Substitutions in a helical minibinder against a DUF2730 family protein

The target is a DUF2730 family protein from Alcaligenaceae, and the sequence used may represent only one domain of it. The binding site is extended and almost entirely helical, with aliphatic side chains interspersed among polar and charged ones. The binder is an 84-residue miniprotein of two helices joined by a loop.

Target sequence: MSIEDLRWGVGLLQWLVMGAIALYAHLMGRNAANAAEVAALRQQLAALEEHVRHLPDQELVHDLAGDVKAVKATLDALREALVPLTTTVDRINNYLLNNK

Starting binder sequence: SKIEELKEIIKQYILNILITLKLIEFFIKQLKKIQKKLEDDPDNEDLQEQETITQLVIIFLIIVLIAEIYFLEKAKKALKKEQS

Predicted structure:
Amino acid sequence: MSIEDLRWGVGLLQWLVMGAIALYAHLMGRNAANAAEVAALRQQLAALEEHVRHLPDQELVHDLAGDVKAVKATLDALREALVPLTTTVDRINNYLLNNK
Amino acid sequence: SKIEELKEIIKQYILNILITLKLIEFFIKQLKKIQKKLEDDPDNEDLQEQETITQLVIIFLIIVLIAEIYFLEKAKKALKKEQS
Repeated sequence: MSIEDLRWGVGLLQWLVMGAIALYAHLMGRNAANAAEVAALRQQLAALEEHVRHLPDQELVHDLAGDVKAVKATLDALREALVPLTTTVDRINNYLLNNK
Repeated sequence: SKIEELKEIIKQYILNILITLKLIEFFIKQLKKIQKKLEDDPDNEDLQEQETITQLVIIFLIIVLIAEIYFLEKAKKALKKEQS
């Protein structure tokens, strides 16, 4: 995979994540409590970005190994939280087929 | 240089992964709050819609997370190849 492909991938994925946040904030922004929680989330994300920006390259490699393990652990925990995945998939399928 | 570019790209993927993880955690907490409200008012259509949207966002972020890990592993392999 070329460096250009990797660079394009990071931009696309970042855009998808930010788009999802923006869409959620728009759809759920009817409630002031939700707006405050979205604002707090944005502040936490900014703090995280600042932390990563200041990491030395050697610590970055070390943190990367630990972060991948944390990602896998979090994904396993999310499987448990998404036990009704079949129900959710059925709702998504019905929503997409009927709501257009 | 290619090595410096790959290190920067890897840093960006790590940041995106950490952000995505934080978002998934946040949305799971939101989903639990919505489901608790639905226990008290099961036929509330607004809460049902909020639950569905939140579930869709979580599923989408999990898919993005998997893609981010895949590209991170490819970037790590590319860096290792350039350093050998």

All structures and changes in binding described here are computational predictions, not experimental observations. Each trial makes one or more substitutions in the best binder so far, called the parent, and is compared with it.

In trial 1, the model suggests that N16D leaves affinity for the target about where it was. Asn16, in the binder's first helix, hydrogen-bonds to the backbone of target Val10, whereas the aspartate rests against target Gln14. Aspartate lacks the amide donor of asparagine, but the lost bond appears dispensable or compensated. The parent is retained.

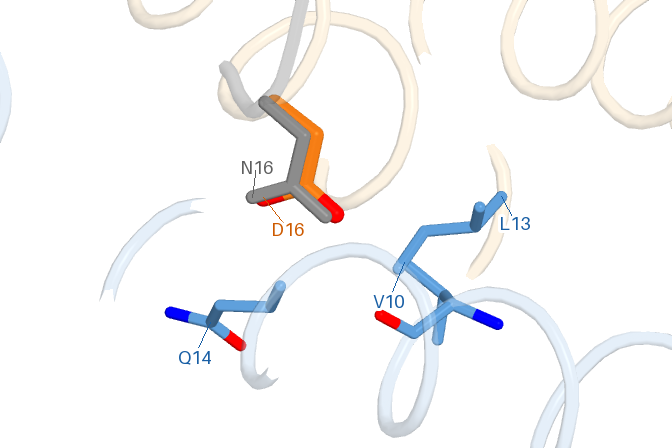
N16D beside target Val10, Leu13 and Gln14, with the old side chain in gray, the new one in orange and target residues in blue. Each close-up shows one of several predicted models, with close polar atoms joined by dashes; the text goes by what most predictions agree on, which may be fewer bonds.

In trial 2, the K76M variant is predicted to engage the target about as strongly as the parent. Lys76, late in the binder's second helix, lies against target Leu64, while methionine finds no lasting partner. Binder Leu65 meanwhile reaches target Leu75, and the exchange brings no net advantage. Lys76 stays.

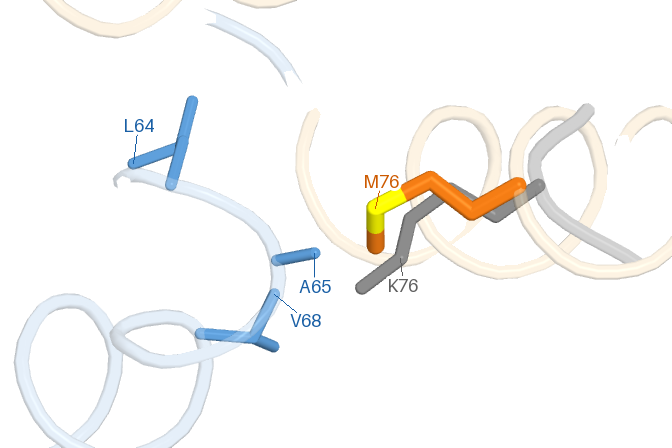
K76M with target Leu64, Ala65 and Val68.

In trial 3, one would expect the A75F variant to bind far more weakly than the parent. Binder Ala75 sits against target Leu6, and with phenylalanine there the complex cannot be modelled reliably. The likely explanation is that a rigid ring does not fit the space occupied by a methyl group. The substitution is discarded.

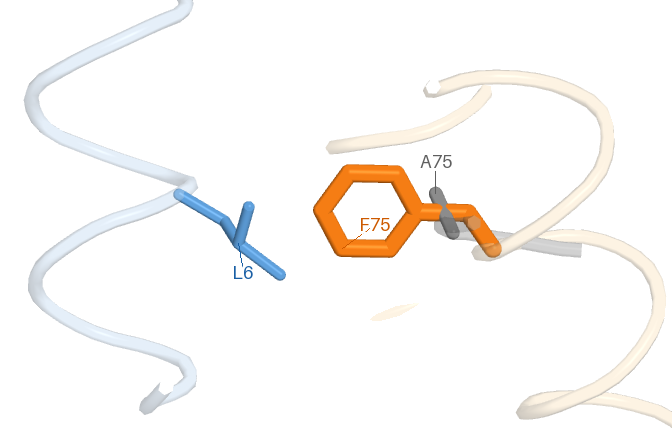
A75F with target Leu6.

In trial 4, upon Q30K, the complex is predicted to form more readily. Gln30, in the binder's first helix, hydrogen-bonds to target Glu37. Lysine lies along that glutamate, forms a salt bridge with it and hydrogen-bonds to target Asn34, so a long, positive side chain seems well matched to this patch. Binder Thr54 and Val57 also gain contact with target Tyr24, and binder Ile53 with target Met28. This variant becomes the parent.

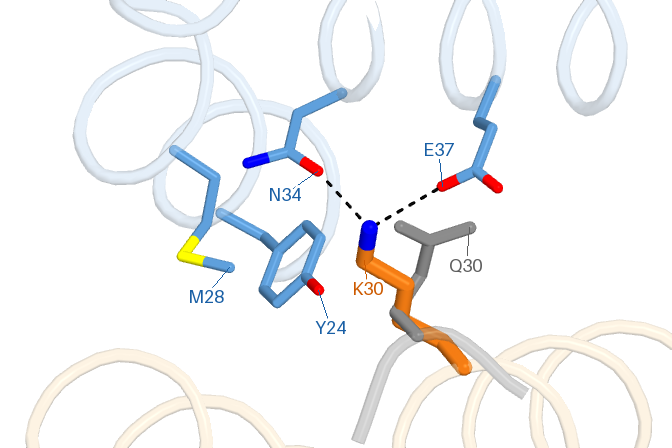
Q30K with target Tyr24, Met28, Asn34 and Glu37.

In trial 5, the model suggests that Q12E, I17V, E51L and V57P together leave affinity essentially unchanged. Binder Glu12 forms a salt bridge with target Arg53, where glutamine only grazed target Val10. However, the shorter Val17 loses target Leu64, Pro57 loosens contact with target Tyr24, and Leu51 gives up a marginal approach to target Arg91. Gains and losses may cancel, and none of the substitutions is kept.

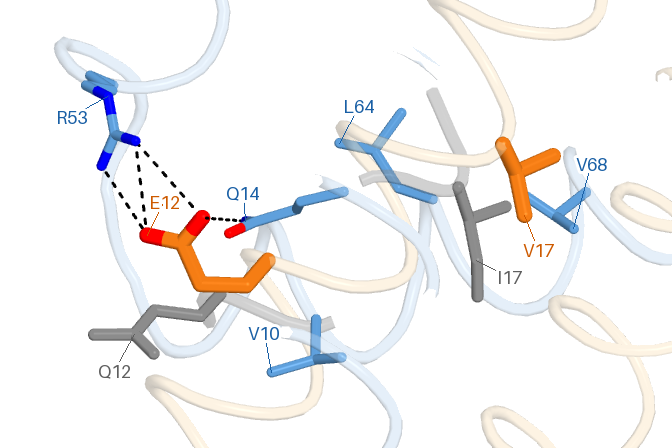
Q12E and I17V with target Val10, Gln14, Arg53, Leu64 and Val68.

In trial 6, the variant carrying K2D, K7E, I19L and I28M engages the target, as modelled, about as strongly as the parent. Binder Leu19 sits more fully against target Leu45 and Leu48 than isoleucine did, while Met28 trades glancing contact with target Thr74 and Leu78 for a brush with target Glu80. Of the charge reversals, binder position 2 still touches target Ile3, and position 7 remains unengaged. The parent stands.

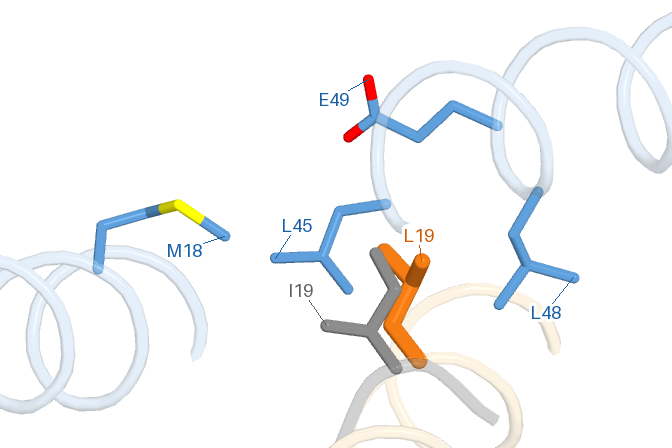
I19L with target Met18, Leu45, Leu48 and Glu49.

In trial 7, one would expect the K74M variant to bind about as tightly as the parent. Both side chains at this position, near the binder's C-terminus, lie against target Met1. The contact probably uses the hydrocarbon portion of lysine, which methionine can mimic. Lys74 is retained.

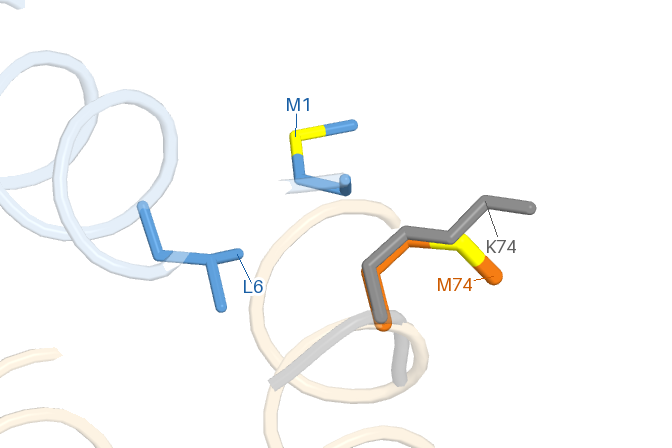
K74M with target Met1 and Leu6.

In trial 8, upon E5Y, Q12Y, L21N and Q55M, the complex is predicted to form less readily. Binder Leu21 lies against target Asp67 and Val71, whereas asparagine contacts target Ala70 and hydrogen-bonds to target Thr74. Binder Tyr5 touches target Ile3 and hydrogen-bonds to target Arg7, replacing a salt bridge to that arginine. Binder Met55 touches target Leu85 and Thr88 but loses the hydrogen bond to the latter, and Tyr12 remains marginal. Lost hydrophobic contact and charge pairing could both contribute, but no single cause is isolated. The set is dropped.

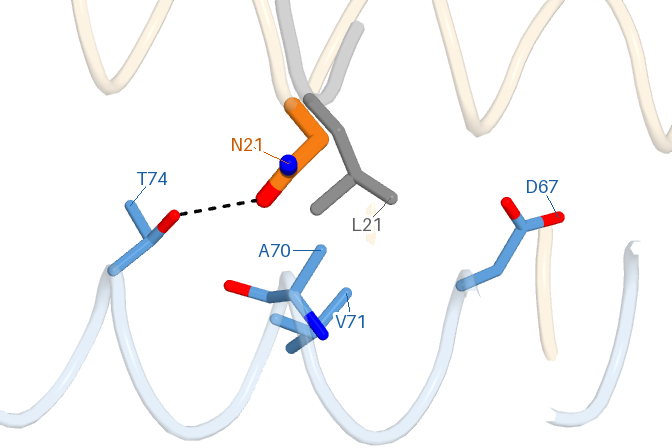
L21N with target Asp67, Ala70, Val71 and Thr74.

In trial 9, the model suggests that L23A raises affinity. Leu23, midway along the binder's first helix, contacts target Ile21, Leu41 and Leu45, while alanine only skims Ile21 and Leu41. Nearby, binder Asn16, Thr20 and Phe27 gain contact with target Gln14, Val17 and Ile21, respectively, although binder Ile17 loses target Leu64. Removing bulk may let the surrounding helix settle closer to the target. L23A joins Q30K in the parent.

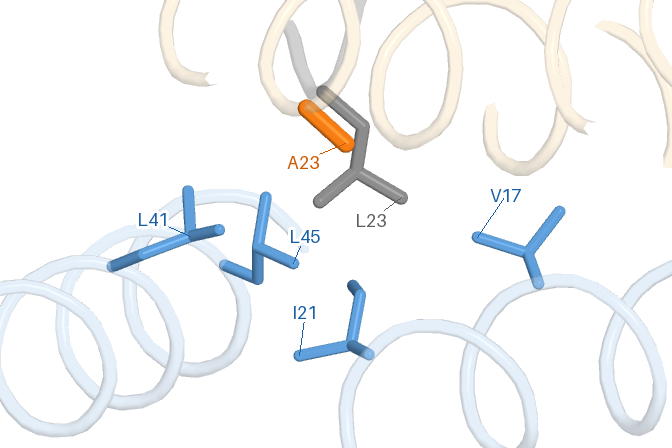
L23A with target Val17, Ile21, Leu41 and Leu45.

In trial 10, the E8D variant is computed to engage the target about as strongly as the parent. Neither acid at binder position 8 makes sustained contact with the target, so shortening the side chain while preserving its charge plausibly matters little. Glu8 stays.

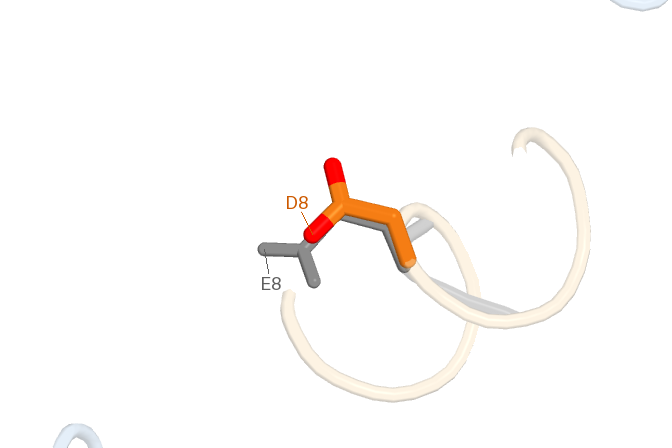
E8D, with no target residue near enough to be drawn.

In trial 11, one would expect the L65S variant to bind about as tightly as the parent. Leucine and serine at this position in the binder's second helix both make only faint contact with target Leu75, so there seems to be little to lose. Small rearrangements elsewhere yield no net benefit, and Leu65 is retained.

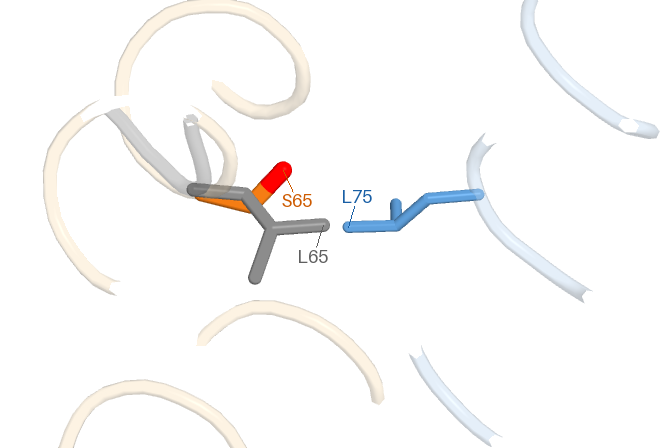
L65S with target Leu75.

In trial 12, upon E68Q, the modelled complex forms about as readily as before. Binder Glu68 and its glutamine replacement both rest against target Leu13. A leucine offers no partner for a charge, and the contact probably depends on the methylene groups the two side chains share. The parent is unchanged.

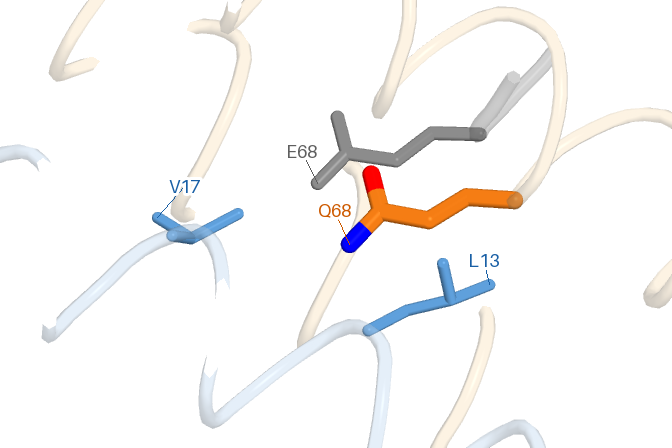
E68Q with target Leu13 and Val17.

In trial 13, the model suggests that Q55K leaves affinity about where it was. Binder Gln55 touches target Leu85, whereas lysine has no persistent contact. This edge of the interface appears to contribute little, and the substitution is not kept.

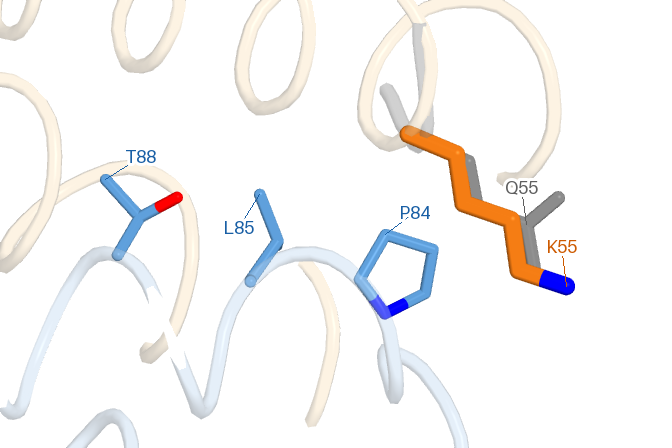
Q55K with target Pro84, Leu85 and Thr88.

In trial 14, the I62W variant is predicted to engage the target about as strongly as the parent. Binder Ile62 contacts target Leu78, and tryptophan extends to target Leu82 as well. There is evidently room for a large ring in the model, but the wider contact does not translate into a gain. Ile62 stays.

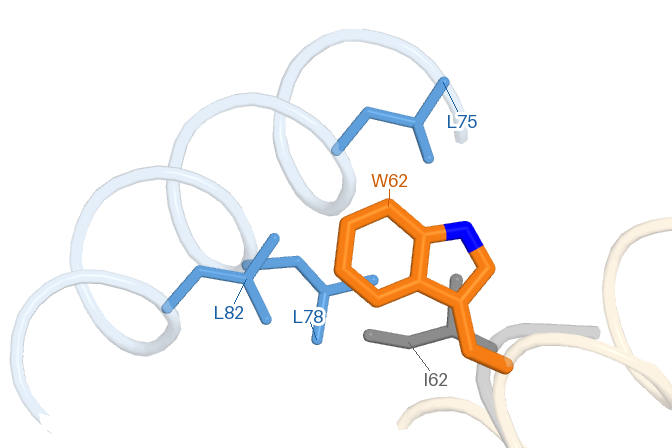
I62W with target Leu75, Leu78 and Leu82.

In trial 15, one would expect the variant carrying E5D, I9F, I24A and A75M to bind more weakly than the parent. Binder Asp5 loses the salt bridge to target Arg7, and Ala24 loses target Leu78, only grazing target Thr74. Binder Phe9 spreads from target Leu6 onto Ile3 and Arg7, while Met75 remains against target Leu6. Meanwhile, binder Lys2 and Leu6 lose target Ile3, and binder Tyr13 loses its packing with target Leu6. Added bulk may displace these neighbors, although the shortened side chains could equally be responsible. The set is discarded.

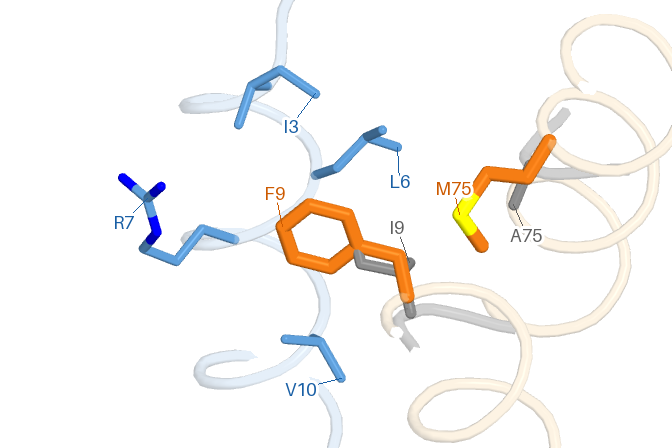
I9F and A75M with target Ile3, Leu6, Arg7 and Val10.

In trial 16, upon L15M, F26L, F27V and F71Y, the complex is predicted to form more readily. Binder Leu26 meets target Leu41, Gln44 and Leu45, where phenylalanine met Glu37, Val38 and Leu41. Binder Val27 keeps target Tyr24 but releases Ile21 and Leu41, and binder Ala23 now settles against target Ile21. Binder Met15 keeps target Val52 and loses Glu49, while Tyr71 keeps target Met1 and Gly9 and loses Leu13. Smaller side chains at 26 and 27 may relieve crowding, as proposed for L23A, but the credit cannot be divided. All four substitutions enter the parent.

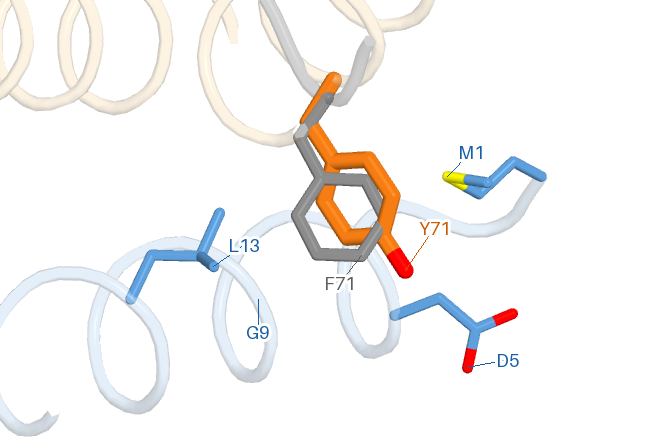
F71Y with target Met1, Asp5, Gly9 and Leu13.

In trial 17, the model suggests that L21I, K30E, D43G and Q83E together lower affinity. Binder Glu30 forfeits the salt bridge to target Glu37 and the hydrogen bond to target Asn34, and places a negative charge beside that glutamate. Binder Ile21 keeps target Val71 but shifts from Thr74 toward Asp67 and Ala70. Binder positions 43, in the loop, and 83, near the C-terminus, have no stable contacts before or after. Repulsion is the likeliest cause, consistent with Q30K, though it is not tested alone. The parent is retained.

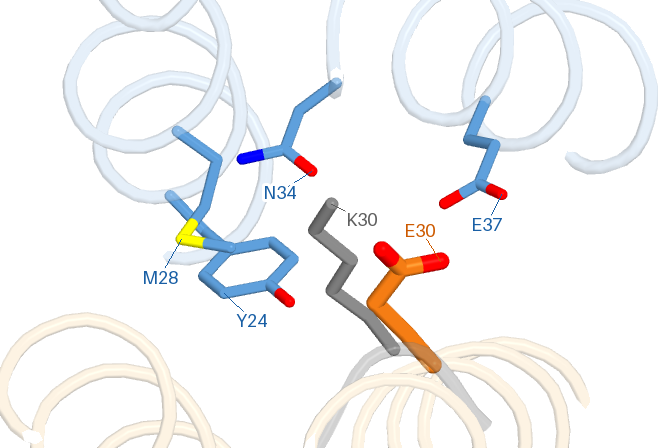
K30E with target Tyr24, Met28, Asn34 and Glu37.

In trial 18, the E68M variant engages the target, by prediction, about as strongly as the parent. Like glutamate and glutamine, methionine at binder position 68 lies against target Leu13, and its greater hydrophobicity brings no evident benefit. Elsewhere, binder Ile14 and Met15 gain target Leu60, while binder Asn16 loses its hydrogen bond to target Val10. Glu68 stays.

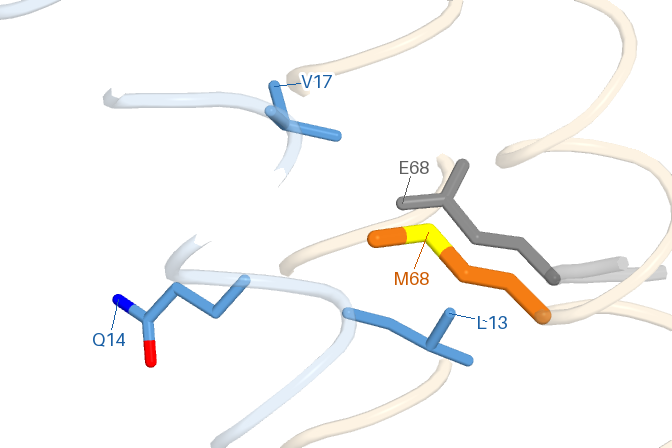
E68M with target Leu13, Gln14 and Val17.

The best design overall is the product of trial 16, carrying L15M, L23A, F26L, F27V, Q30K and F71Y. It is predicted to bind far better than the starting design, and its interface is modelled with confidence.

Final binder sequence: SKIEELKEIIKQYIMNILITLKAIELVIKKLKKIQKKLEDDPDNEDLQEQETITQLVIIFLIIVLIAEIYYLEKAKKALKKEQS

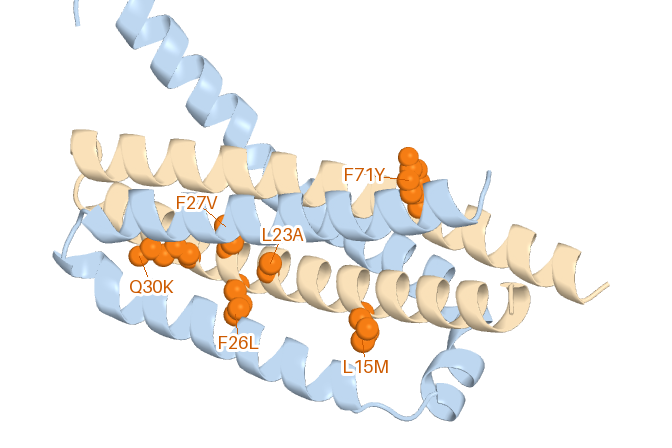
The whole final complex, with the target in pale blue, the binder in pale orange and the side chains that differ from the start as orange spheres.

For this target, the predictions favor a long, mostly hydrophobic interface with well-placed charges. In the binder's first helix, Ile9 and Tyr13 cover target Leu6, with Tyr13 also hydrogen-bonding to the target backbone. Aliphatic side chains at binder positions 14, 19, 21 and 24 meet target Leu64, Leu48, Val71 and Leu78, respectively. In the second helix, binder Phe60 and Val64 lie against target Leu16, and Thr54 and Val57 against target Tyr24. Most of these roles are inferred from contacts, not from isolated substitutions.

The clearest predicted preferences are lysine at binder position 30, facing target Asn34 and Glu37, and alanine at 23, facing target Ile21. Leucine at 26 and valine at 27 are favored as part of a set with Met15 and Tyr71. Binder positions 8, 16, 55, 62, 65, 68, 74 and 76 tolerate the single substitutions tried, without gain. The predictions argue most strongly against phenylalanine at binder position 75, where alanine fits against target Leu6. With less certainty, because the substitutions came in groups, they also disfavor an acid at 30, replacing Leu21, shortening Ile24 and losing the salt bridge between binder Glu5 and target Arg7.